Client: A lysine on one helix of my target, the GxxExxY protein from the Parcubacteria group, meets side chains from every CDR of my starting nanobody. What does the surface around it want from a binder?

The target is: MTIYTKKGEQILYEKESYVLRGLFMKIYNEIGPGIKESVYVKALIQEFKENNILFENEKNIKIIRKGEVIGKFRVDFLVYNKIIIEIKALEFLPAVSQRQLQTYLSGSVYRLGFLVNFGGNKLEIIRKINDKAKRLALL

The starting nanobody is: QVQLQESGGGLVQAGGSLRLSCKASGIIFSRVWMTWYRQAPGKERELVALITSGGYAVTVDSVKGRFTISRDNVQNTVYLEMNNLKPEDTAVYYCNAKDYRRDEDYWGQGTQVTVSS

Predicted starting complex, target first:
């Protein structure tokens, strides 16, 4: 059975997104802003391991054009071989970071990415979707 | 094969409590995520609560503080404790199991919860 939005669209990876957002918020509430990005990355690894969440850290993602690999980029996490996660610890999250995540997704087979900034006065979670990858991800 | 059997639904007055159970058979229970969904008449089925194979529990905002999900890996059962029930909680509640290694979803037949004012 498929779950849809009010607009009739399927909610992409709804369960995984709830868990991930919950873990991001848990880490933010426990640690707070003002420390190195690597600390938040390591805390998230602890949470993934404790909760039996399948993940890869510092994963190289292939850029595909016309069916061929033409390059790579590295992301902080790939979760369930489906969801890309980029972590930041900046006081202010620059707009270029969002465009970069969108560009990475658009060049990949992955449909969903999160850009998560732990460094601000509130936790900021930016969600990006790659509609072009829908067909490839379903195969 | 795989079977999910919900129980514990019924009629309850607003402010009351119910405990739903979902017993699973034919799966490796310790490997699956267990989820409760609900569907009210005329509405789309919506997520209520989930618990990962590792025991991490999440509830949606509309039921946070009122509903608690838990699992018993010895009894192969997931529970939904529902407290301070409201008429808007009236729905058929469905149990779902997801095995991410096999990419398989399983559904129960549902149990009716009706909350009267």
């Amino acid at each position: 059975m498929t779950i849809y939005t009010k607009k009739g669209e399927q909610i992409l990876y709804e369960k995984e997104s709830y868990v991930l957002r919950g873990l991001f918020m848990k880490i933010y509430n426990e640690i707070g802003p003002g420390i190195k990005e690597s600390v938040y990355v390591k805390a998230l690894i602890q949470e993934f391991k404790e909760n039996n969440i399948l993940f890869e850290n510092e994963k190289n993602i292939k850029i595909i054009r016309k069916g061929e690999v033409i390059g790579k980029f590295r992301v902080d996490f790939l979760v369930y071989n489906k969801i890309i996660i980029e972590i930041k610890a900046l006081e202010f999250l620059p707009a270029v970071s969002q465009r970069q995540l969108q560009t990475y997704l658009s060049g990949s087979v992955y449909r969903l990415g999160f850009l998560v900034n732990f460094g601000g006065n509130k936790l900021e979670i930016i969600r990006k979707i790659n509609d072009k990858a829908k067909r490839l991800a379903l195969l | 094969q795989v079977q999910l059997q919900e129980s514990g639904g019924g009629l309850v007055q607003a402010g009351g409590s119910l405990r739903l159970s979902c017993k699973a058979s034919g799966i490796i229970f310790s490997r699956v995520w267990m989820t409760w969904y609900r569907q009210a008449p005329g509405k789309e089925r919506e997520l209520v609560a989930l618990i990962t194979s590792g025991g991490y529990a999440v509830t949606v905002d509309s039921v946070k503080g009122r509903f608690t999900i838990s699992r018993d890996n010895v009894q192969n059962t997931v529970y939904l404790e529902m407290n301070n029930l409201k008429p808007e909680d009236t729905a058929v509640y469905y149990c779902n199991a997801k095995d991410y290694r096999r990419d398989e979803d399983y559904w129960g037949q549902g149990t009716q919860v009706t909350v009267s004012s």

Consultant: That lysine is K15, numbering each chain sequentially, with no antibody scheme. Every structure and effect here is a prediction, and none rests on a binding measurement. Target K15 lies against binder W33, T35 and L50, hydrogen-bonds to N96 and forms a salt bridge with D105. Further along its helix, target Y18, V19, G22 and L23 offer a largely nonpolar surface to CDR2 and the nearby framework.

Client: Take Y to D at position 56, in CDR2. The tyrosine rests on target V19, L23 and N51 and hydrogen-bonds to the backbone of G22 and L23.

Consultant: This variant is far inferior to the starting design by the score, and it cannot be placed reliably on the target. A short, charged aspartate is probably a poor cover for that nonpolar stretch.

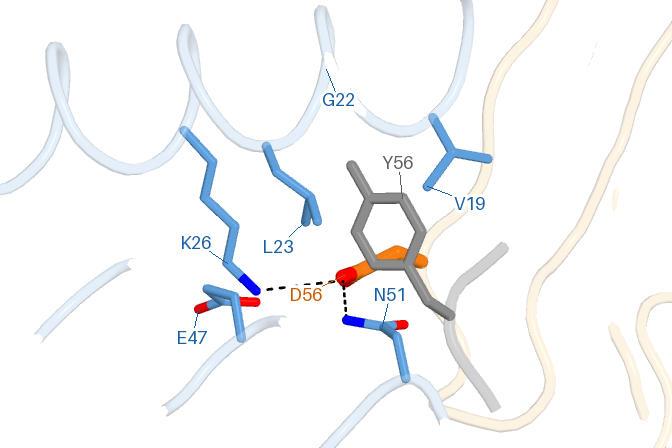
Y to D at position 56, with the old side chain gray, the new one orange, and target residues including V19, G22, L23 and N51 blue. Throughout, dashed lines are the polar contacts of just the one model drawn; a bond that most other predictions lack is treated as absent in the text.

Client: What about T to I at position 52? That CDR2 threonine touches target V19.

Consultant: Predicted binding is about the same, so threonine stays. Isoleucine keeps V19 and also reaches target N51 and I53, but the wider contact brings no evident benefit.

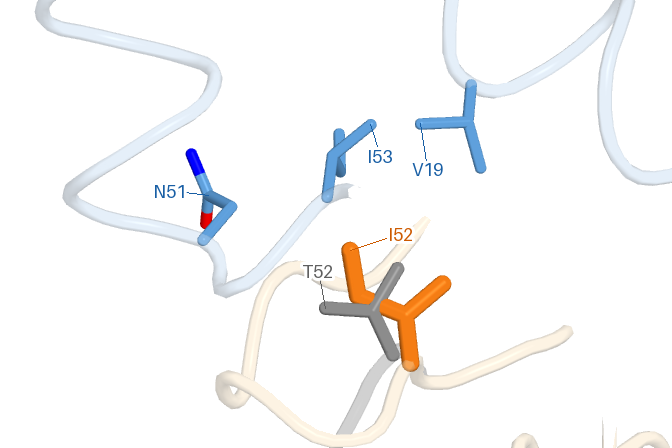
T to I at position 52, beside target V19, N51 and I53.

Client: And Y to F at position 56, where the tyrosine has that packing and those bonds to the target backbone?

Consultant: It is superior by the score and becomes the current lead. The ring now lies on target G22, L23 and K26. Elsewhere, binder T52 gains a hydrogen bond to target N51, and binder L47 meets target K15. Losing the hydroxyl may free the ring to settle over the glycine, where no side chain is in the way.

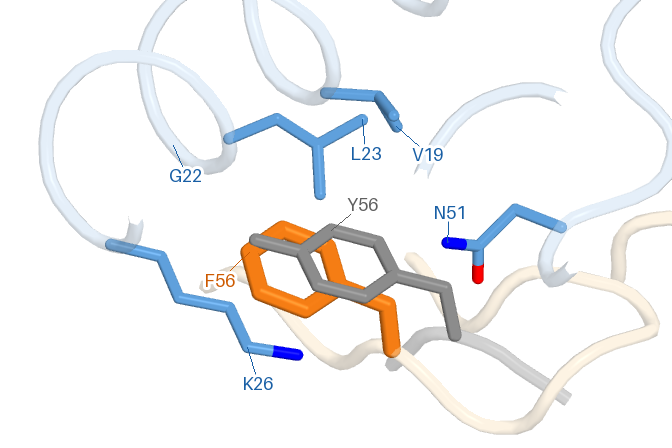
Y to F at position 56, with target V19, G22, L23, K26 and N51.

Client: How does S to F at position 53 fare? This CDR2 serine hydrogen-bonds to target N52 and the backbone of N51.

Consultant: The substitution is predicted to weaken binding greatly against the current lead. No dependable arrangement emerges, so I can only infer that the ring is too bulky for this polar spot.

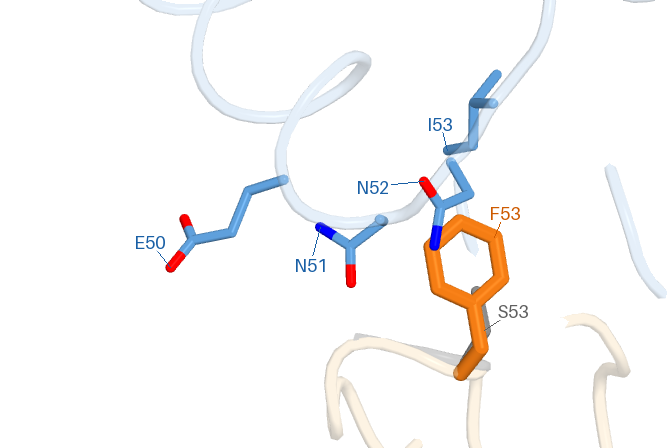
S to F at position 53, laid onto the earlier design's pose near target E50, N51, N52 and I53.

Client: In CDR1, T35 sits against target K15. What happens with T to D at position 35?

Consultant: By the score, it is inferior. The aspartate forms a salt bridge with K15 and binder Y37 picks up target M1, but binder D105 loses its own bridge to K15. Exchanging partners may not repay the cost of stripping water from a carboxylate here.

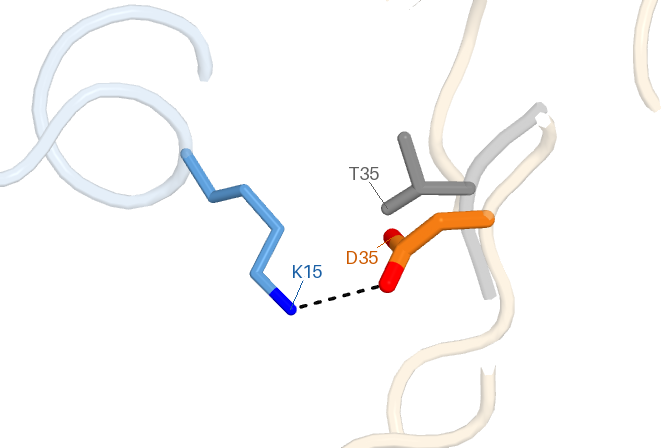
T to D at position 35, next to target K15.

Client: Consider S to K at position 53, replacing the serine bonded to target N51 and N52.

Consultant: Predicted binding is much weaker, and the nanobody's placement becomes uncertain. A long, charged side chain may fit badly where the serine approaches the target backbone.

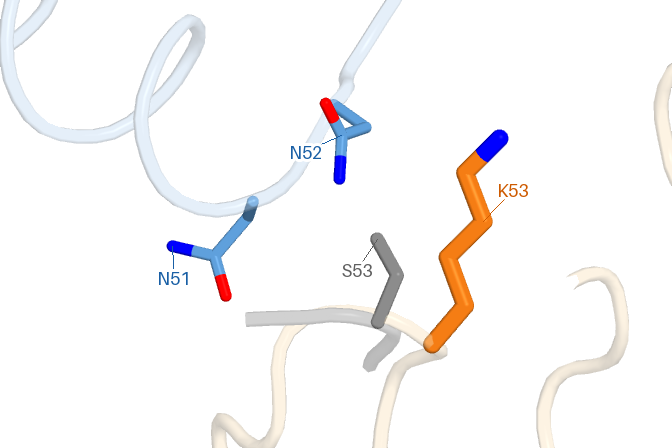
S to K at position 53, alongside target N51 and N52.

Client: What of T to S at position 52? The threonine now touches target V19 and N51, with a hydrogen bond to the latter.

Consultant: That variant is far inferior by the score, with no trustworthy docked structure. Serine retains the hydroxyl but lacks the methyl group. Since isoleucine is tolerated in the starting design, branched, nonpolar bulk seems to matter more than the hydroxyl.

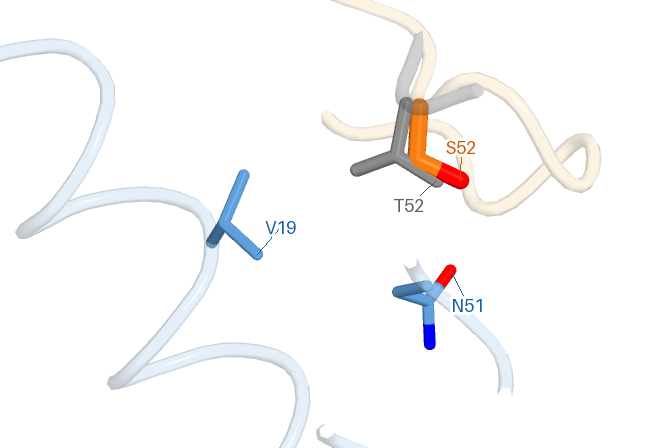
T to S at position 52, overlaid on the earlier design's pose with target V19 and N51.

Client: And S to G at position 53, again at the serine that bonds to target N51 and N52?

Consultant: The score is essentially level, and the current lead keeps serine. Glycine makes no lasting contact with the target, which suggests that those bonds are dispensable and that the trouble with phenylalanine and lysine is size.

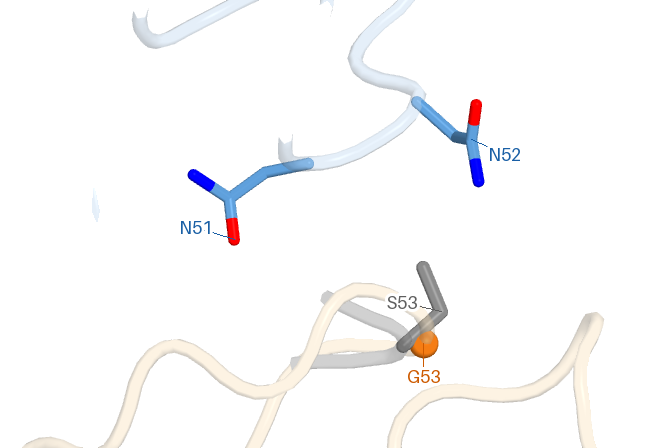
S to G at position 53, near target N51 and N52.

Client: W33 in CDR1 spreads over target K15, E16, V19, I53 and Y80. What does W to E at position 33 do?

Consultant: It is predicted to strengthen binding, and this variant takes over as the current lead. Glutamate forms a salt bridge with target K15, binder D105 loses its bridge, and binder Y100 gains contact with target L54. Aspartate at position 35 makes a similar exchange with the opposite result, so the reach and placement of the acid probably matter as well as its charge.

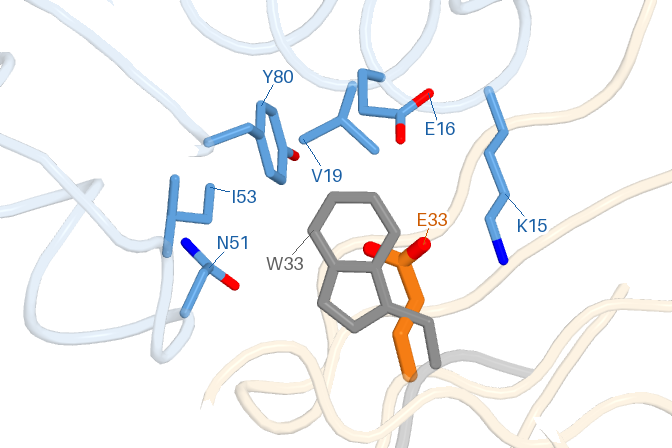
W to E at position 33, among target K15, E16, V19, I53 and Y80.

Client: How about F to S at position 56, where the ring covers target G22, L23 and K26?

Consultant: The variant is far inferior to the current lead by the score. Serine hydrogen-bonds to target N51 but gives up the packing. Taken with the aspartate result, this points to a need for a broad nonpolar side chain.

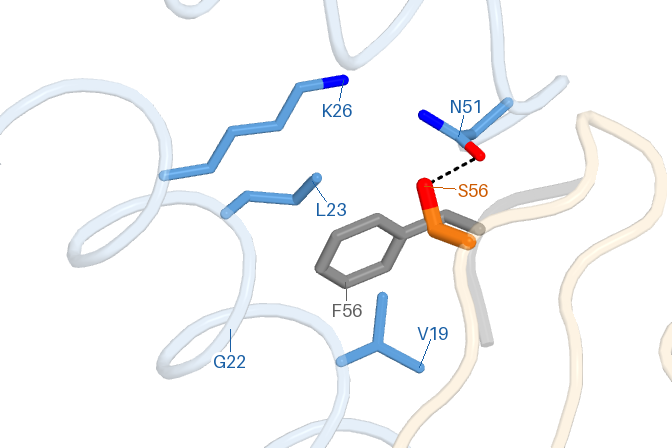
F to S at position 56, with target G22, L23, K26 and N51.

Client: G54 in CDR2 only grazes target E50 and N51. What follows from G to S at position 54?

Consultant: Binding is predicted to weaken. The new serine lies against target N51 and hydrogen-bonds to it, while binder S53 loses its bond to that residue's backbone. Even a small side chain may nudge this turn out of place.

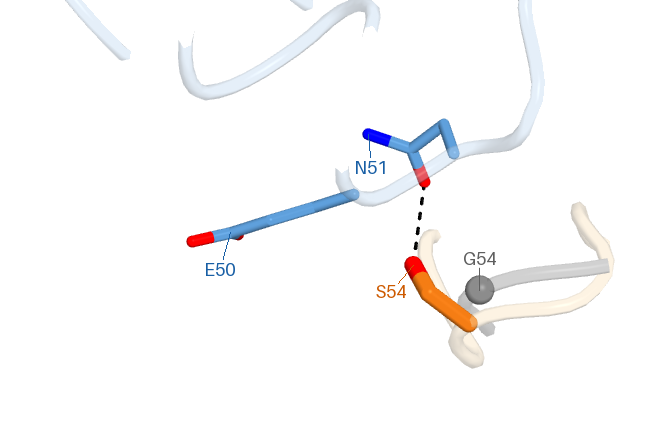
G to S at position 54, beside target E50 and N51.

Client: With E33 present, what does S to K at position 53 give? Here the serine bonds to the backbone of target N51.

Consultant: It is inferior by the score in this setting too. Lysine leans on target N52, and binder Y100 loses touch with target L54. Limited room remains a plausible cause.

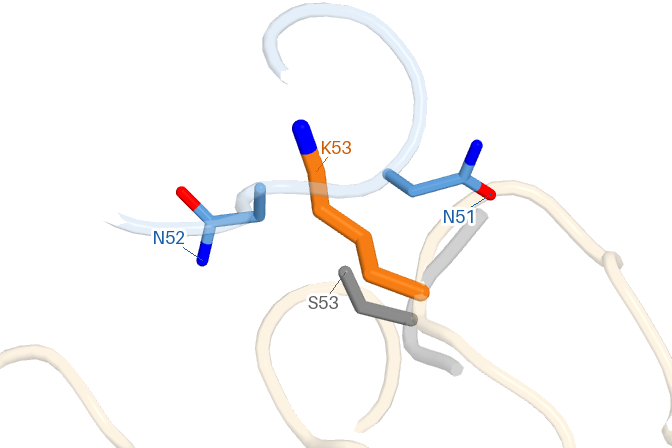
S to K at position 53 in the E33 design, with target N51 and N52.

Client: And G to Y at position 54, at the glycine skimming target E50 and N51?

Consultant: This substitution is predicted to weaken binding sharply, leaving no clear binding geometry. The turn may lack room for a ring, or may need backbone angles that glycine adopts most easily.

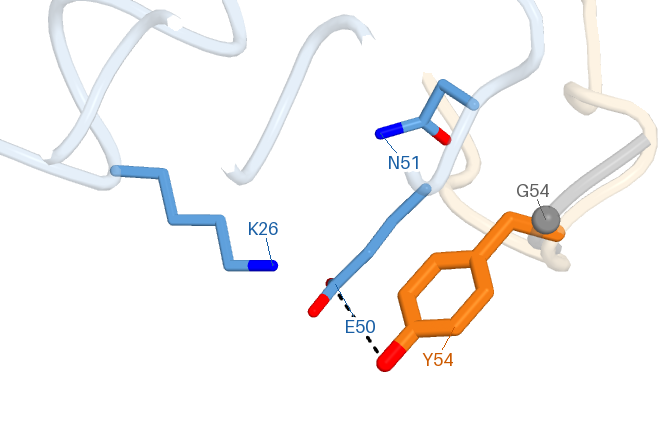
G to Y at position 54, near target K26, E50 and N51.

Client: What about G to R at position 54, beside the same target pair?

Consultant: The score puts it as inferior to the current lead. Arginine lies along target E50 and N51, but binder S53 loses its backbone bond to N51, and binder F56 trades target K26 for N51. As with serine, accommodating a side chain appears to disturb the neighbours.

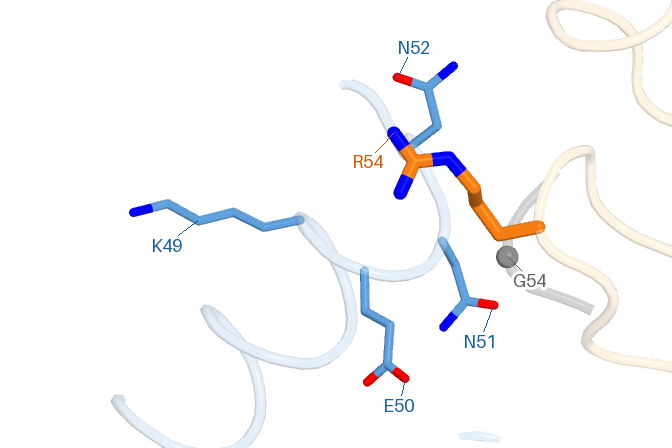
G to R at position 54, with target K49, E50, N51 and N52.

Client: In CDR3, Y100 hydrogen-bonds to target E16 and rests against E16, L54 and Y80. How does Y to I at position 100 do?

Consultant: Weaker binding is predicted. Isoleucine touches target N52 instead, and hydrogen bonds disappear between binder N96 and target K15 and between binder S53 and the target N51 backbone. Leaving the patch around target Y80 may be part of the cost.

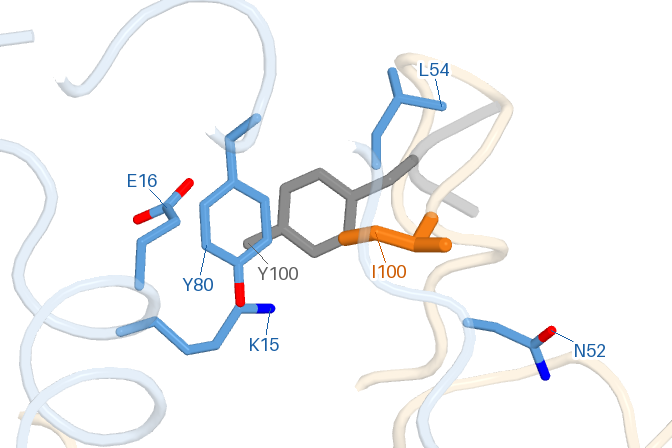
Y to I at position 100, among target K15, E16, N52, L54 and Y80.

Client: Its CDR3 neighbour R101 hydrogen-bonds to target N52 and contacts L54. What about R to E at position 101?

Consultant: Predicted binding hardly changes, so arginine stays. Glutamate merely brushes target L54. Tolerance of a charge reversal suggests that this position contributes little.

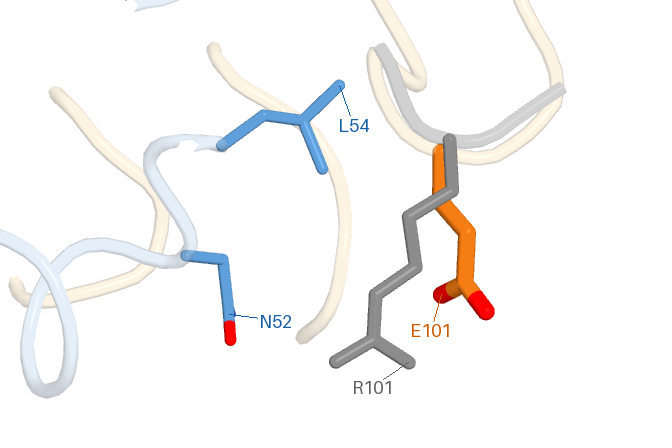
R to E at position 101, next to target N52 and L54.

Client: Take L to I at position 50, in CDR2, where leucine sits on target K15 and V19.

Consultant: This variant is superior by the score and is carried forward as the current lead. Isoleucine touches the same target residues, while binder T35 gains contact with K15 and binder L47 loses it. Branching nearer the backbone might improve the fit, but the contacts do not clearly explain the gain.

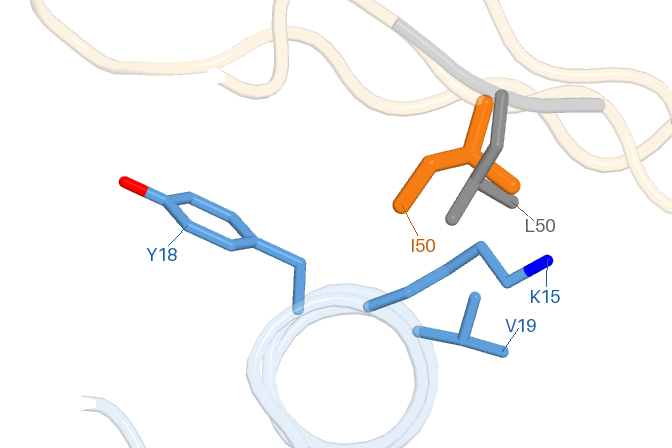
L to I at position 50, against target K15, Y18 and V19.

Client: And Y to L at position 100? The tyrosine now contacts target E16 and Y80, still with its hydrogen bond to E16.

Consultant: The two are comparable by the score, and tyrosine is retained. Leucine nestles against target I53 and Y80, binder L47 regains target K15, and binder N96 loses its bond to K15. Isoleucine at position 100 also loses the E16 and K15 bonds, so keeping Y80 may be what sets leucine apart, though the two variants come from different leads.

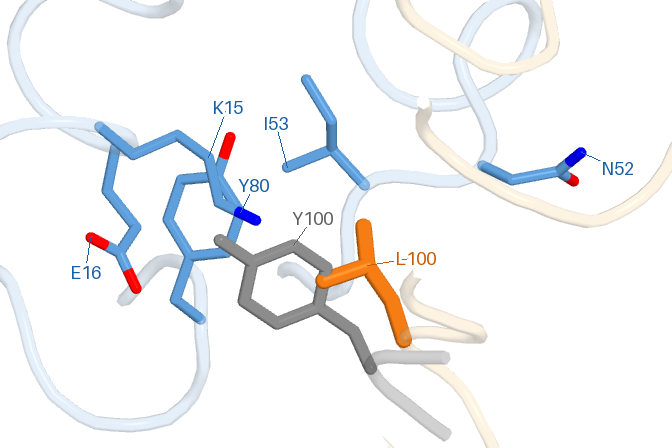
Y to L at position 100, with target K15, E16, N52, I53 and Y80.

Client: Which design comes out best overall?

Consultant: The one combining Y to F at position 56, W to E at position 33 and L to I at position 50. It is far superior to the start by the score, and its interface is modelled with confidence.

Its sequence is: QVQLQESGGGLVQAGGSLRLSCKASGIIFSRVEMTWYRQAPGKERELVAIITSGGFAVTVDSVKGRFTISRDNVQNTVYLEMNNLKPEDTAVYYCNAKDYRRDEDYWGQGTQVTVSS

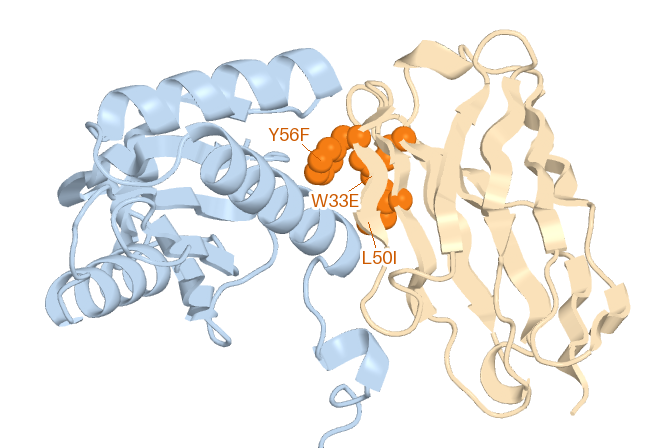
The whole final complex, with the target pale blue, the binder pale orange and the side chains that differ from the start as orange spheres.

Client: So what does this target want from a binder?

Consultant: The predictions favor a well-placed acid for target K15 and nonpolar cover along the rest of that helix face. Binder E33 supplies the salt bridge, with T35 and N96 also meeting the lysine. Branched binder residues I50 and T52 cover target V19, and binder F56 lays a plain aromatic ring across target G22, L23 and K26. Framework L47, V58 and V60 surround target Y18, although no variant tests them. At binder position 100, tyrosine or leucine serves, apparently by reaching target Y80.

Near target N51 and N52, the predictions favor a compact binder turn, with serine or glycine at 53 and glycine at 54. They argue against larger residues there, small polar ones at 56, serine at 52, aspartate at 35 and isoleucine at 100. A new hydrogen bond or salt bridge does not ensure stronger predicted binding, so weigh each against the contacts it displaces.